The target is an HPt (histidine phosphotransfer) domain-containing protein from an unclassified member of the Bacteroidota, and the sequence used here may be just one domain of it.

Target: MNSNKYKYINLSYLNEVADGNKDLIIELIEIFKSQIPEFNDLFNSYFASSNWYQIGLVAHKAKSSVAVIGMSKLADDLKILETLSKNSEKIDTYQAYIDNFNESTKHAVSELDDYISKI

The binder is a 118-residue nanobody, which starts as: QVQLQESGGGLVQAGGSLRLSCAGSGRTNSDLLYAWFRQAPGKEREFVSSIRMKGGSTVYRDSVKGRFTIARDNAANAVYLQMNSLKPEDTAVYYCAALGTFGLLFYWGQGTQVTVSS

Residues are numbered sequentially along each chain, not by an antibody scheme. The site is mostly helical, with the target's hydrophobic Val17, Leu24, Ile31, Phe39 and Val68 lying among its acidic Asp19, Asp23 and Glu27 and its polar Gln35 and Ser65. The nanobody meets it with all three variable loops (CDR1, CDR2 and CDR3) and part of its framework. All structures and effects below come from computational prediction, and real binding may differ. Each round edits the incumbent, the best design so far, and is judged against it.

Round 1 makes Ser50Met in CDR2, which is predicted to be harmless but no improvement. Serine only grazes the target's Leu24, whereas the longer methionine rests against both Leu24 and Glu27. There seems to be room for a flexible side chain, but the added contact brings no clear gain, and Ser50 stays.

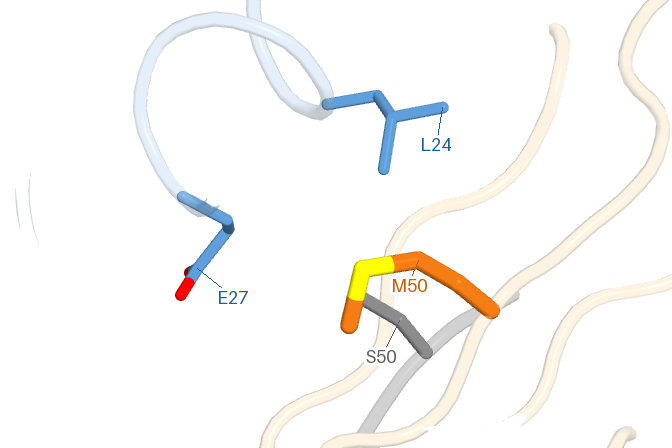
Ser50Met beside the target's Leu24 and Glu27, with the old side chain gray, the new one orange and target residues blue. The close-ups each come from a single predicted structure, whose polar contacts are dashed; the text follows the consensus of the predictions, so the two can differ.

Round 2 tries Val59Ile, also in CDR2, and the modelled interaction is about the same. Valine lies against the target's Asp23 and Glu27, and isoleucine keeps only Asp23, while the backbone of framework Phe47 gains a hydrogen bond to the target's Asp19. These changes may offset each other. The incumbent keeps valine.

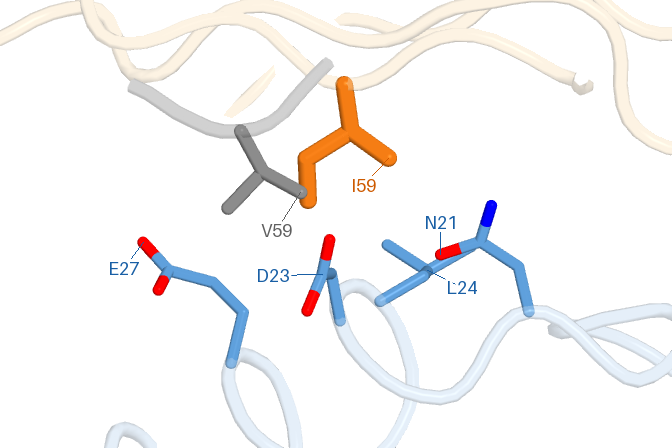
Val59Ile with the target's Asn21, Asp23, Leu24 and Glu27.

In round 3, the CDR1 edit Leu33Phe is predicted to be harmful. Leucine packs against the target's Ile31, but with phenylalanine the nanobody cannot be placed reliably. Both side chains are hydrophobic, so the likely problem is fitting a broad, rigid ring into this space. The edit is dropped.

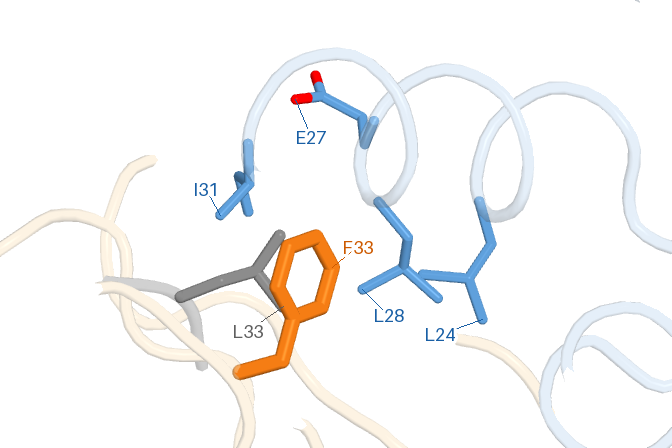
Leu33Phe with the target's Leu24, Glu27, Leu28 and Ile31.

With Arg52Gly in round 4, the modelled interaction gets much weaker. This CDR2 arginine lies along the target's Glu27 and Ile31 and forms a salt bridge, a pairing of opposite charges, with Glu27. Glycine offers neither packing nor charge, which probably explains why no dependable binding arrangement emerges. Arg52 remains.

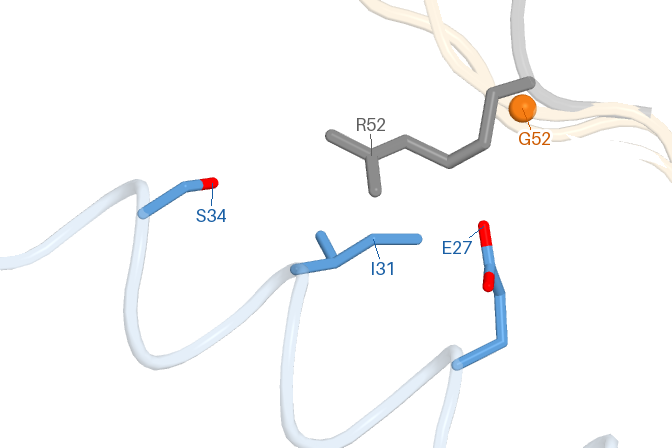
Arg52Gly, with the variant overlaid on the earlier pose, near the target's Glu27, Ile31 and Ser34.

Round 5 brings Leu32Val in CDR1, and the modelled interaction gets stronger. Leucine touches the target's Ile31, while the shorter valine makes no lasting contact, and a hydrogen bond from the Gly103 backbone to the target's Ser65 also goes. In exchange, the binder's Leu33 reaches the target's Leu24, and its Leu99 reaches the target's Leu28. A smaller residue may let its neighbors settle closer. This design becomes the incumbent.

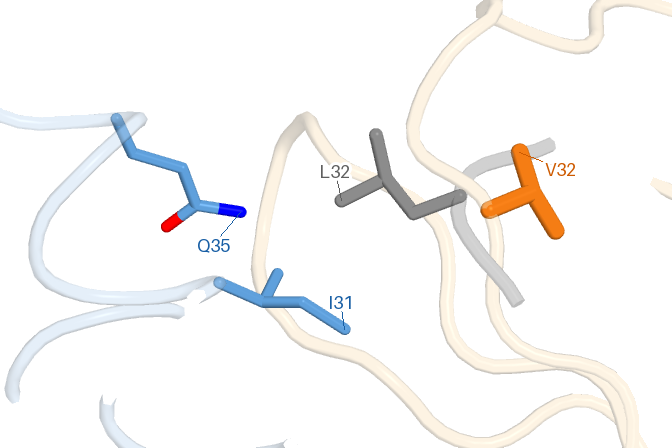
Leu32Val beside the target's Ile31 and Gln35.

Ser50Leu, in round 6, is predicted to be very harmful. Serine's light touch on the target's Leu24 gives way to a complex with no well-defined arrangement. Methionine was tolerated here, albeit in the starting design, so leucine's branched shape is a likelier culprit than size alone. Serine is retained.

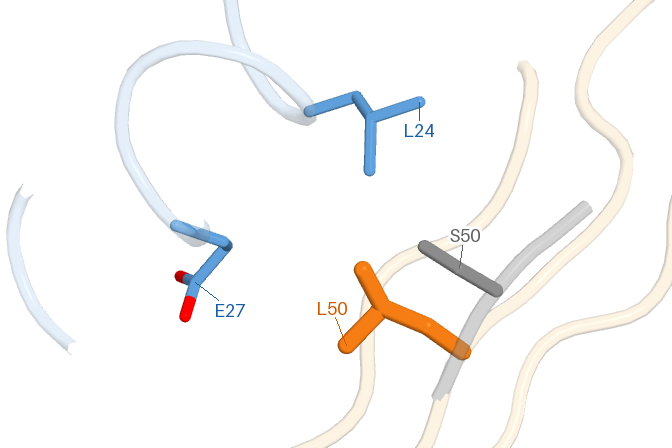
Ser50Leu beside the target's Leu24 and Glu27.

Round 7 makes Leu104Val in CDR3, and the modelled interaction weakens sharply. Leucine nestles among the target's Ile31, Phe32, Ser65 and Val68, a largely hydrophobic patch. With valine, the nanobody's position becomes uncertain. The same shortening that helped at position 32 probably leaves this patch underfilled, and it is not kept.

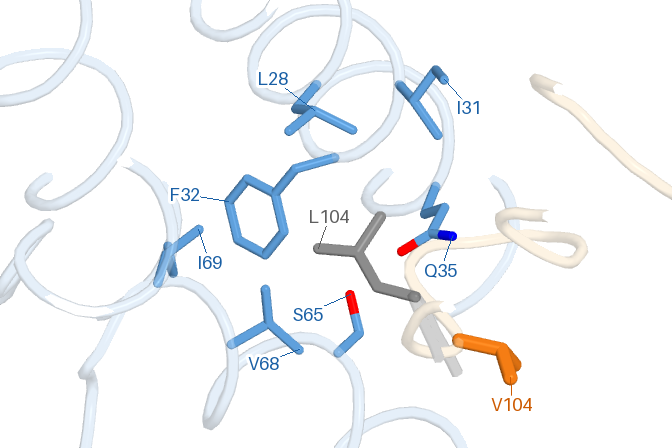
Leu104Val, with the variant overlaid on the earlier pose, among the target's Leu28, Ile31, Phe32, Gln35, Ser65, Val68 and Ile69.

In round 8, Ser50Lys is predicted to do considerable harm. Where serine brushes the target's Leu24, lysine yields no trustworthy placement, despite the acidic residues nearby. Lysine is unbranched like methionine, so the cost may lie in confining a charge beside a hydrophobic residue. Ser50 stays again.

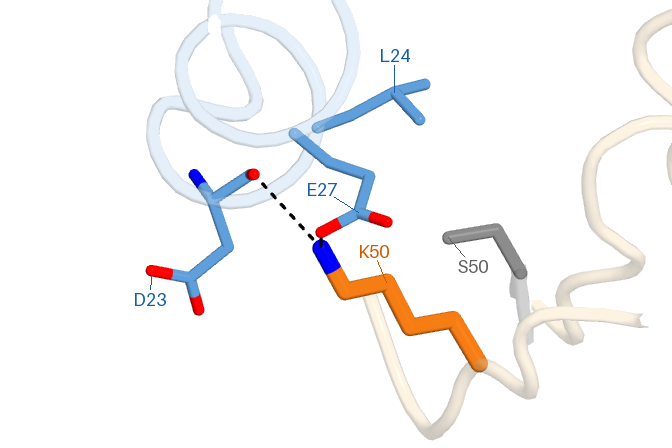
Ser50Lys with the target's Asp23, Leu24 and Glu27.

Round 9 tests Gly103Arg in CDR3, and the modelled interaction gets weaker. In the incumbent, glycine still has a backbone-to-backbone hydrogen bond with the target's Ser65, but arginine holds no consistent contact. Lacking a side chain, glycine can approach closely and bend in ways other residues cannot, and this loop may depend on that. The incumbent stands.

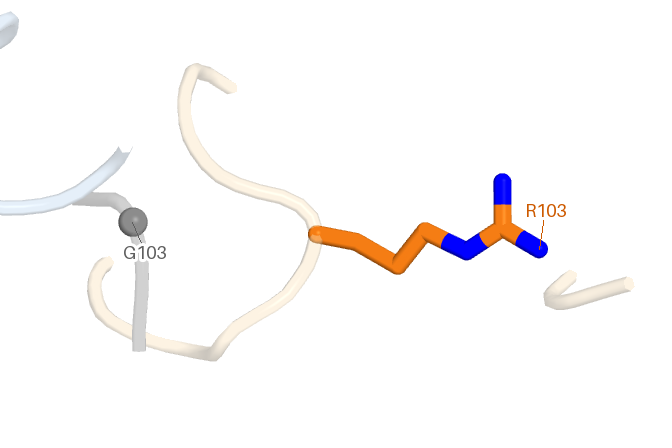
Gly103Arg, with the old binder overlaid on the new pose and no target residue close enough to be drawn.

The edit in round 10, Lys54Gly in CDR2, is predicted to be helpful. Neither residue keeps contact with the target, so the effect looks indirect, perhaps through loop shape. The binder's Val32 now meets the target's Ile31, Arg52 gains packing on Glu27, and the Gly103 backbone bonds to Gln35. The Leu33 and Leu99 contacts gained in round 5 disappear, as does a hydrogen bond from the binder's Asp31 to the target's Ser34. Gly54 is carried forward.

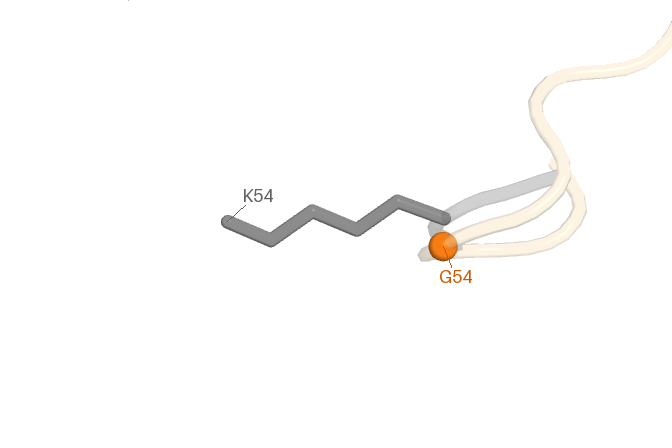
Lys54Gly, with no target residue close enough to be drawn.

After Asp31Ile in round 11, the modelled interaction is far weaker. This CDR1 position has no stable target contact before or after, yet the binder's Phe37 leaves the target's Val17, Phe102 leaves Glu38, and Gly103 loses its bond to Gln35. Swapping a charged residue for a branched hydrophobic one may reshape the loop, though the contacts do not show how. Asp31 is kept.

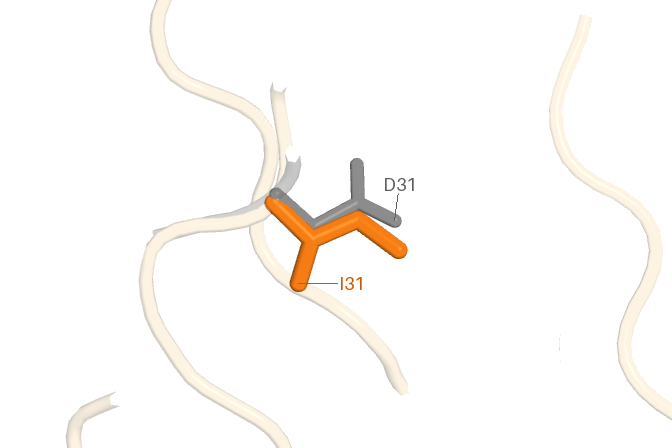
Asp31Ile, with no target residue near enough to appear.

Round 12 combines Val32Tyr and Ser57Asp, and the pair is predicted to be very harmful. In the incumbent, Val32 packs against the target's Ile31 and Ser57, in CDR2, hydrogen-bonds to its Glu27. The variant has no reliable pose. Tyrosine could crowd Ile31 and aspartate could repel Glu27, but the blame cannot be divided. Both edits are dropped.

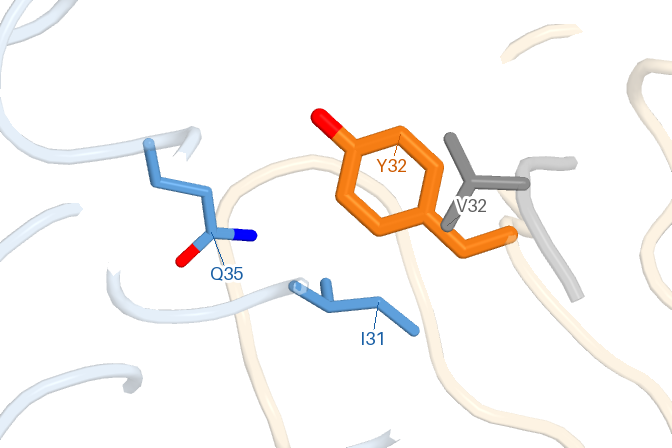
Val32Tyr beside the target's Ile31 and Gln35.

Round 13 pairs Arg52His with Ser57Met, and the modelled interaction gets much weaker. Both original residues engage the target's Glu27, by a salt bridge and a hydrogen bond respectively, and without them the nanobody finds no settled position. Histidine is shorter than arginine and mostly neutral, and methionine lacks serine's hydroxyl, so either could be responsible. Neither is kept.

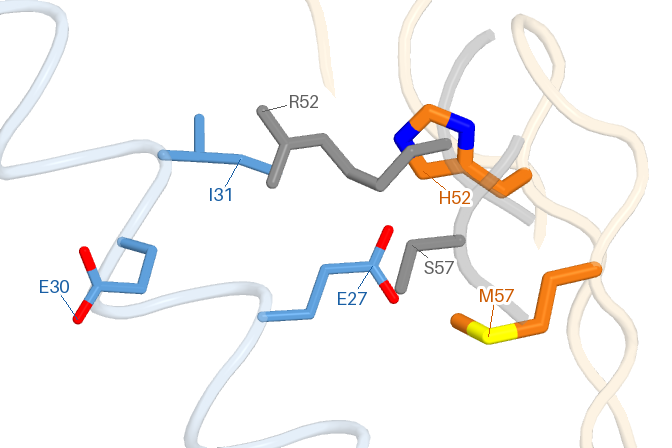
Arg52His and Ser57Met with the target's Glu27, Glu30 and Ile31.

Together, Thr28Gly and Leu105Asn are predicted to be helpful in round 14. Position 28, in CDR1, has no sustained target contact either way. In CDR3, Leu105 packs against the target's Tyr13 and Val68, whereas asparagine only skims these and Ser64. The binder's Phe102 gains the target's Leu42, while Phe37 loses Val17 and Phe106 loses the target's Leu28. The contacts offer no clear explanation, and neither edit can be credited alone. Both enter the incumbent.

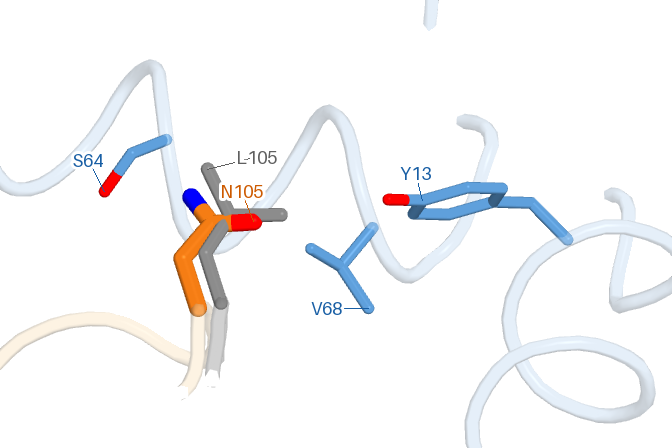
Leu105Asn with the target's Tyr13, Ser64 and Val68.

Round 15 introduces Val59Lys, and the modelled interaction weakens greatly. Valine here sits against the target's Asp23 and Leu24, while lysine merely brushes Glu27, without a salt bridge. The binder's Leu33 picks up Glu27, but Phe47 and Ser57 lose their hydrogen bonds to the target's Asp19 and Glu27, and Phe102 leaves Glu38. Since isoleucine was tolerated, compact hydrophobic packing seems to suit this position better than a long charged chain. Val59 stays.

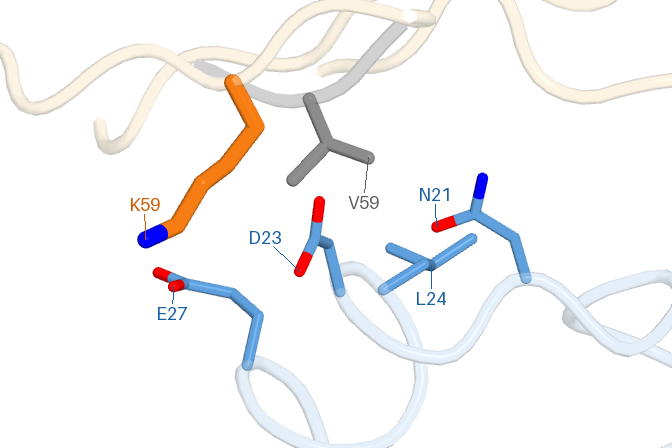
Val59Lys with the target's Asn21, Asp23, Leu24 and Glu27.

Arg52Lys, in round 16, is predicted to be harmful. Lysine preserves the salt bridge and packing with the target's Glu27 but gives up Ile31, and the binder's Val59 loses the target's Leu24. Charge alone appears insufficient, with arginine's reach and broad, flat tip probably contributing too. The incumbent keeps arginine.

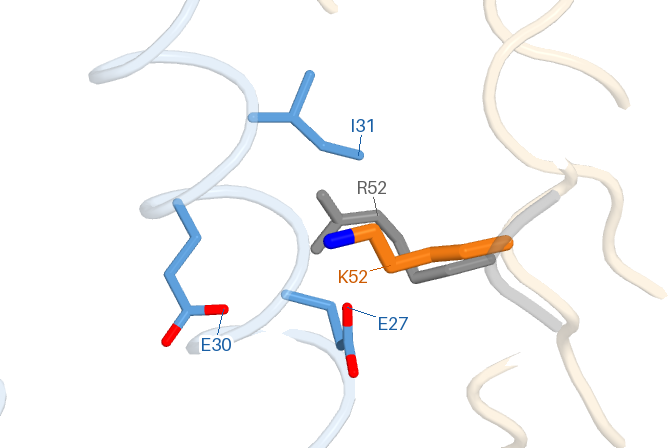
Arg52Lys with the target's Glu27, Glu30 and Ile31.

In round 17, Asn105Pro makes the modelled interaction much weaker. Asparagine lightly touches the target's Tyr13, Ser64 and Val68, and proline grazes only Tyr13. The whole nanobody shifts, separating its Val32 from the target's Ile31. Framework Arg61 loses its salt bridge to the target's Asp19, a loss evidently not offset by the acidic Glu46 also moving away from Asp19. Proline restricts the backbone and lacks an amide hydrogen, so it plausibly distorts CDR3. It is not adopted.

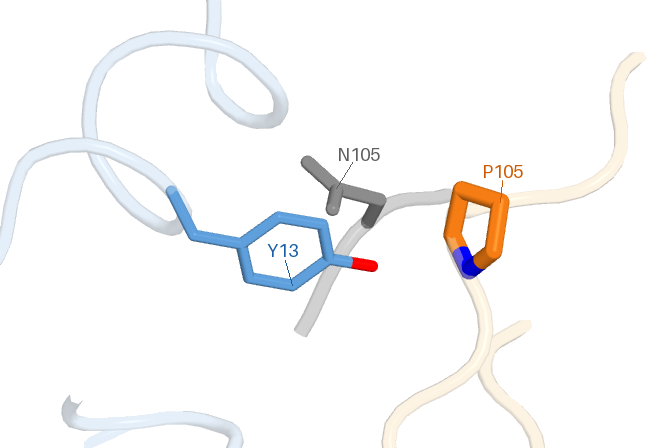
Asn105Pro near the target's Tyr13, with the old binder overlaid on the new pose.

Round 18 makes Phe102Leu in CDR3, which is predicted to be helpful. Phenylalanine packs against the target's Glu38, Phe39, Leu42 and Lys61. Leucine gives up Leu42, keeps the others and adds Gln35. A smaller, more flexible hydrophobic side chain may fit this hollow more comfortably, and the design becomes the incumbent.

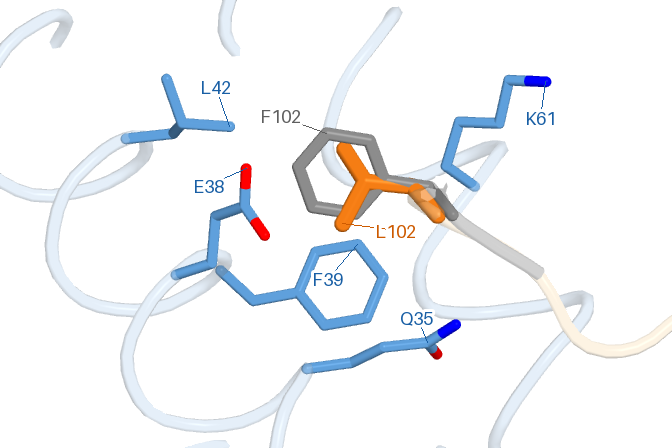
Phe102Leu among the target's Gln35, Glu38, Phe39, Leu42 and Lys61.

With Thr101Lys in round 19, the modelled interaction gets stronger. Both versions of this CDR3 residue hydrogen-bond to the target's Gln35 through the backbone, so the contacts do not explain the gain. Attraction to the target's nearby Glu38 is possible, although no salt bridge appears. Lys101 is kept.

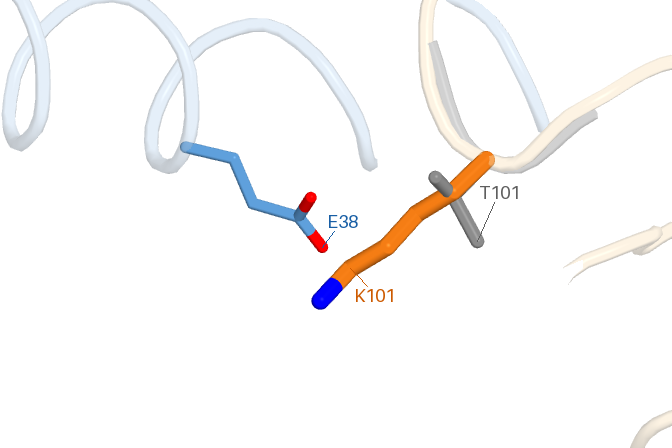
Thr101Lys near the target's Glu38.

The best design overall carries Thr28Gly, Leu32Val, Lys54Gly, Thr101Lys, Phe102Leu and Leu105Asn. It has a confidently modelled interface and is predicted to bind far better than the starting nanobody.

Its sequence is: QVQLQESGGGLVQAGGSLRLSCAGSGRGNSDVLYAWFRQAPGKEREFVSSIRMGGGSTVYRDSVKGRFTIARDNAANAVYLQMNSLKPEDTAVYYCAALGKLGLNFYWGQGTQVTVSS

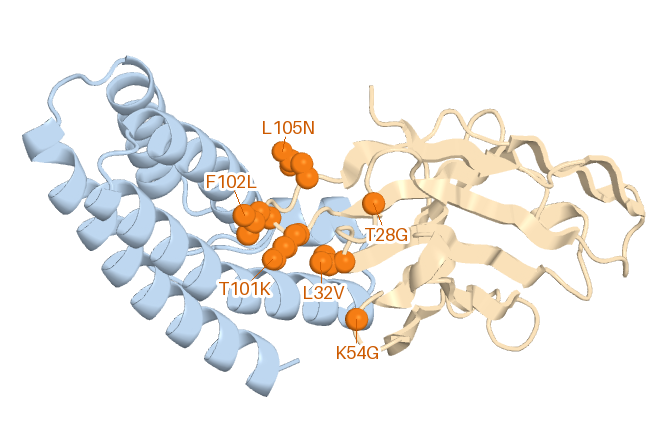
The whole final complex, with the target pale blue, the binder pale orange and side chains that differ from the start as orange spheres.

Against this target, the predictions favor a closely fitted CDR3. The binder's Leu104 fills the patch formed by the target's Ile31, Phe32, Val68 and Ile69, and Leu102 lies against Phe39 and its neighbors. Between them, Gly103 makes backbone hydrogen bonds to the target's Gln35 and Ser65. On either side, lysine is preferred to threonine at 101, and Asn105 now hydrogen-bonds to the target's Ser64. Valine at 104, arginine at 103 and proline at 105 are best avoided.

At the target's acidic edge, the predictions favor Arg52, which both pairs with Glu27 and packs on Ile31, with Ser57 also bonding to Glu27. Framework Phe47 and Arg61 engage the target's Asp19, though neither was varied. Positive charge is not welcome everywhere: position 59 suits valine or isoleucine over lysine, and position 50 accepts serine or methionine but not lysine or leucine. Beside the target's Ile31, modest aliphatic side chains are favored, with valine at 32 and leucine rather than phenylalanine at 33. Even without direct contact, the binder's Asp31 and Gly54 are worth keeping, probably because they shape the loops that do the touching.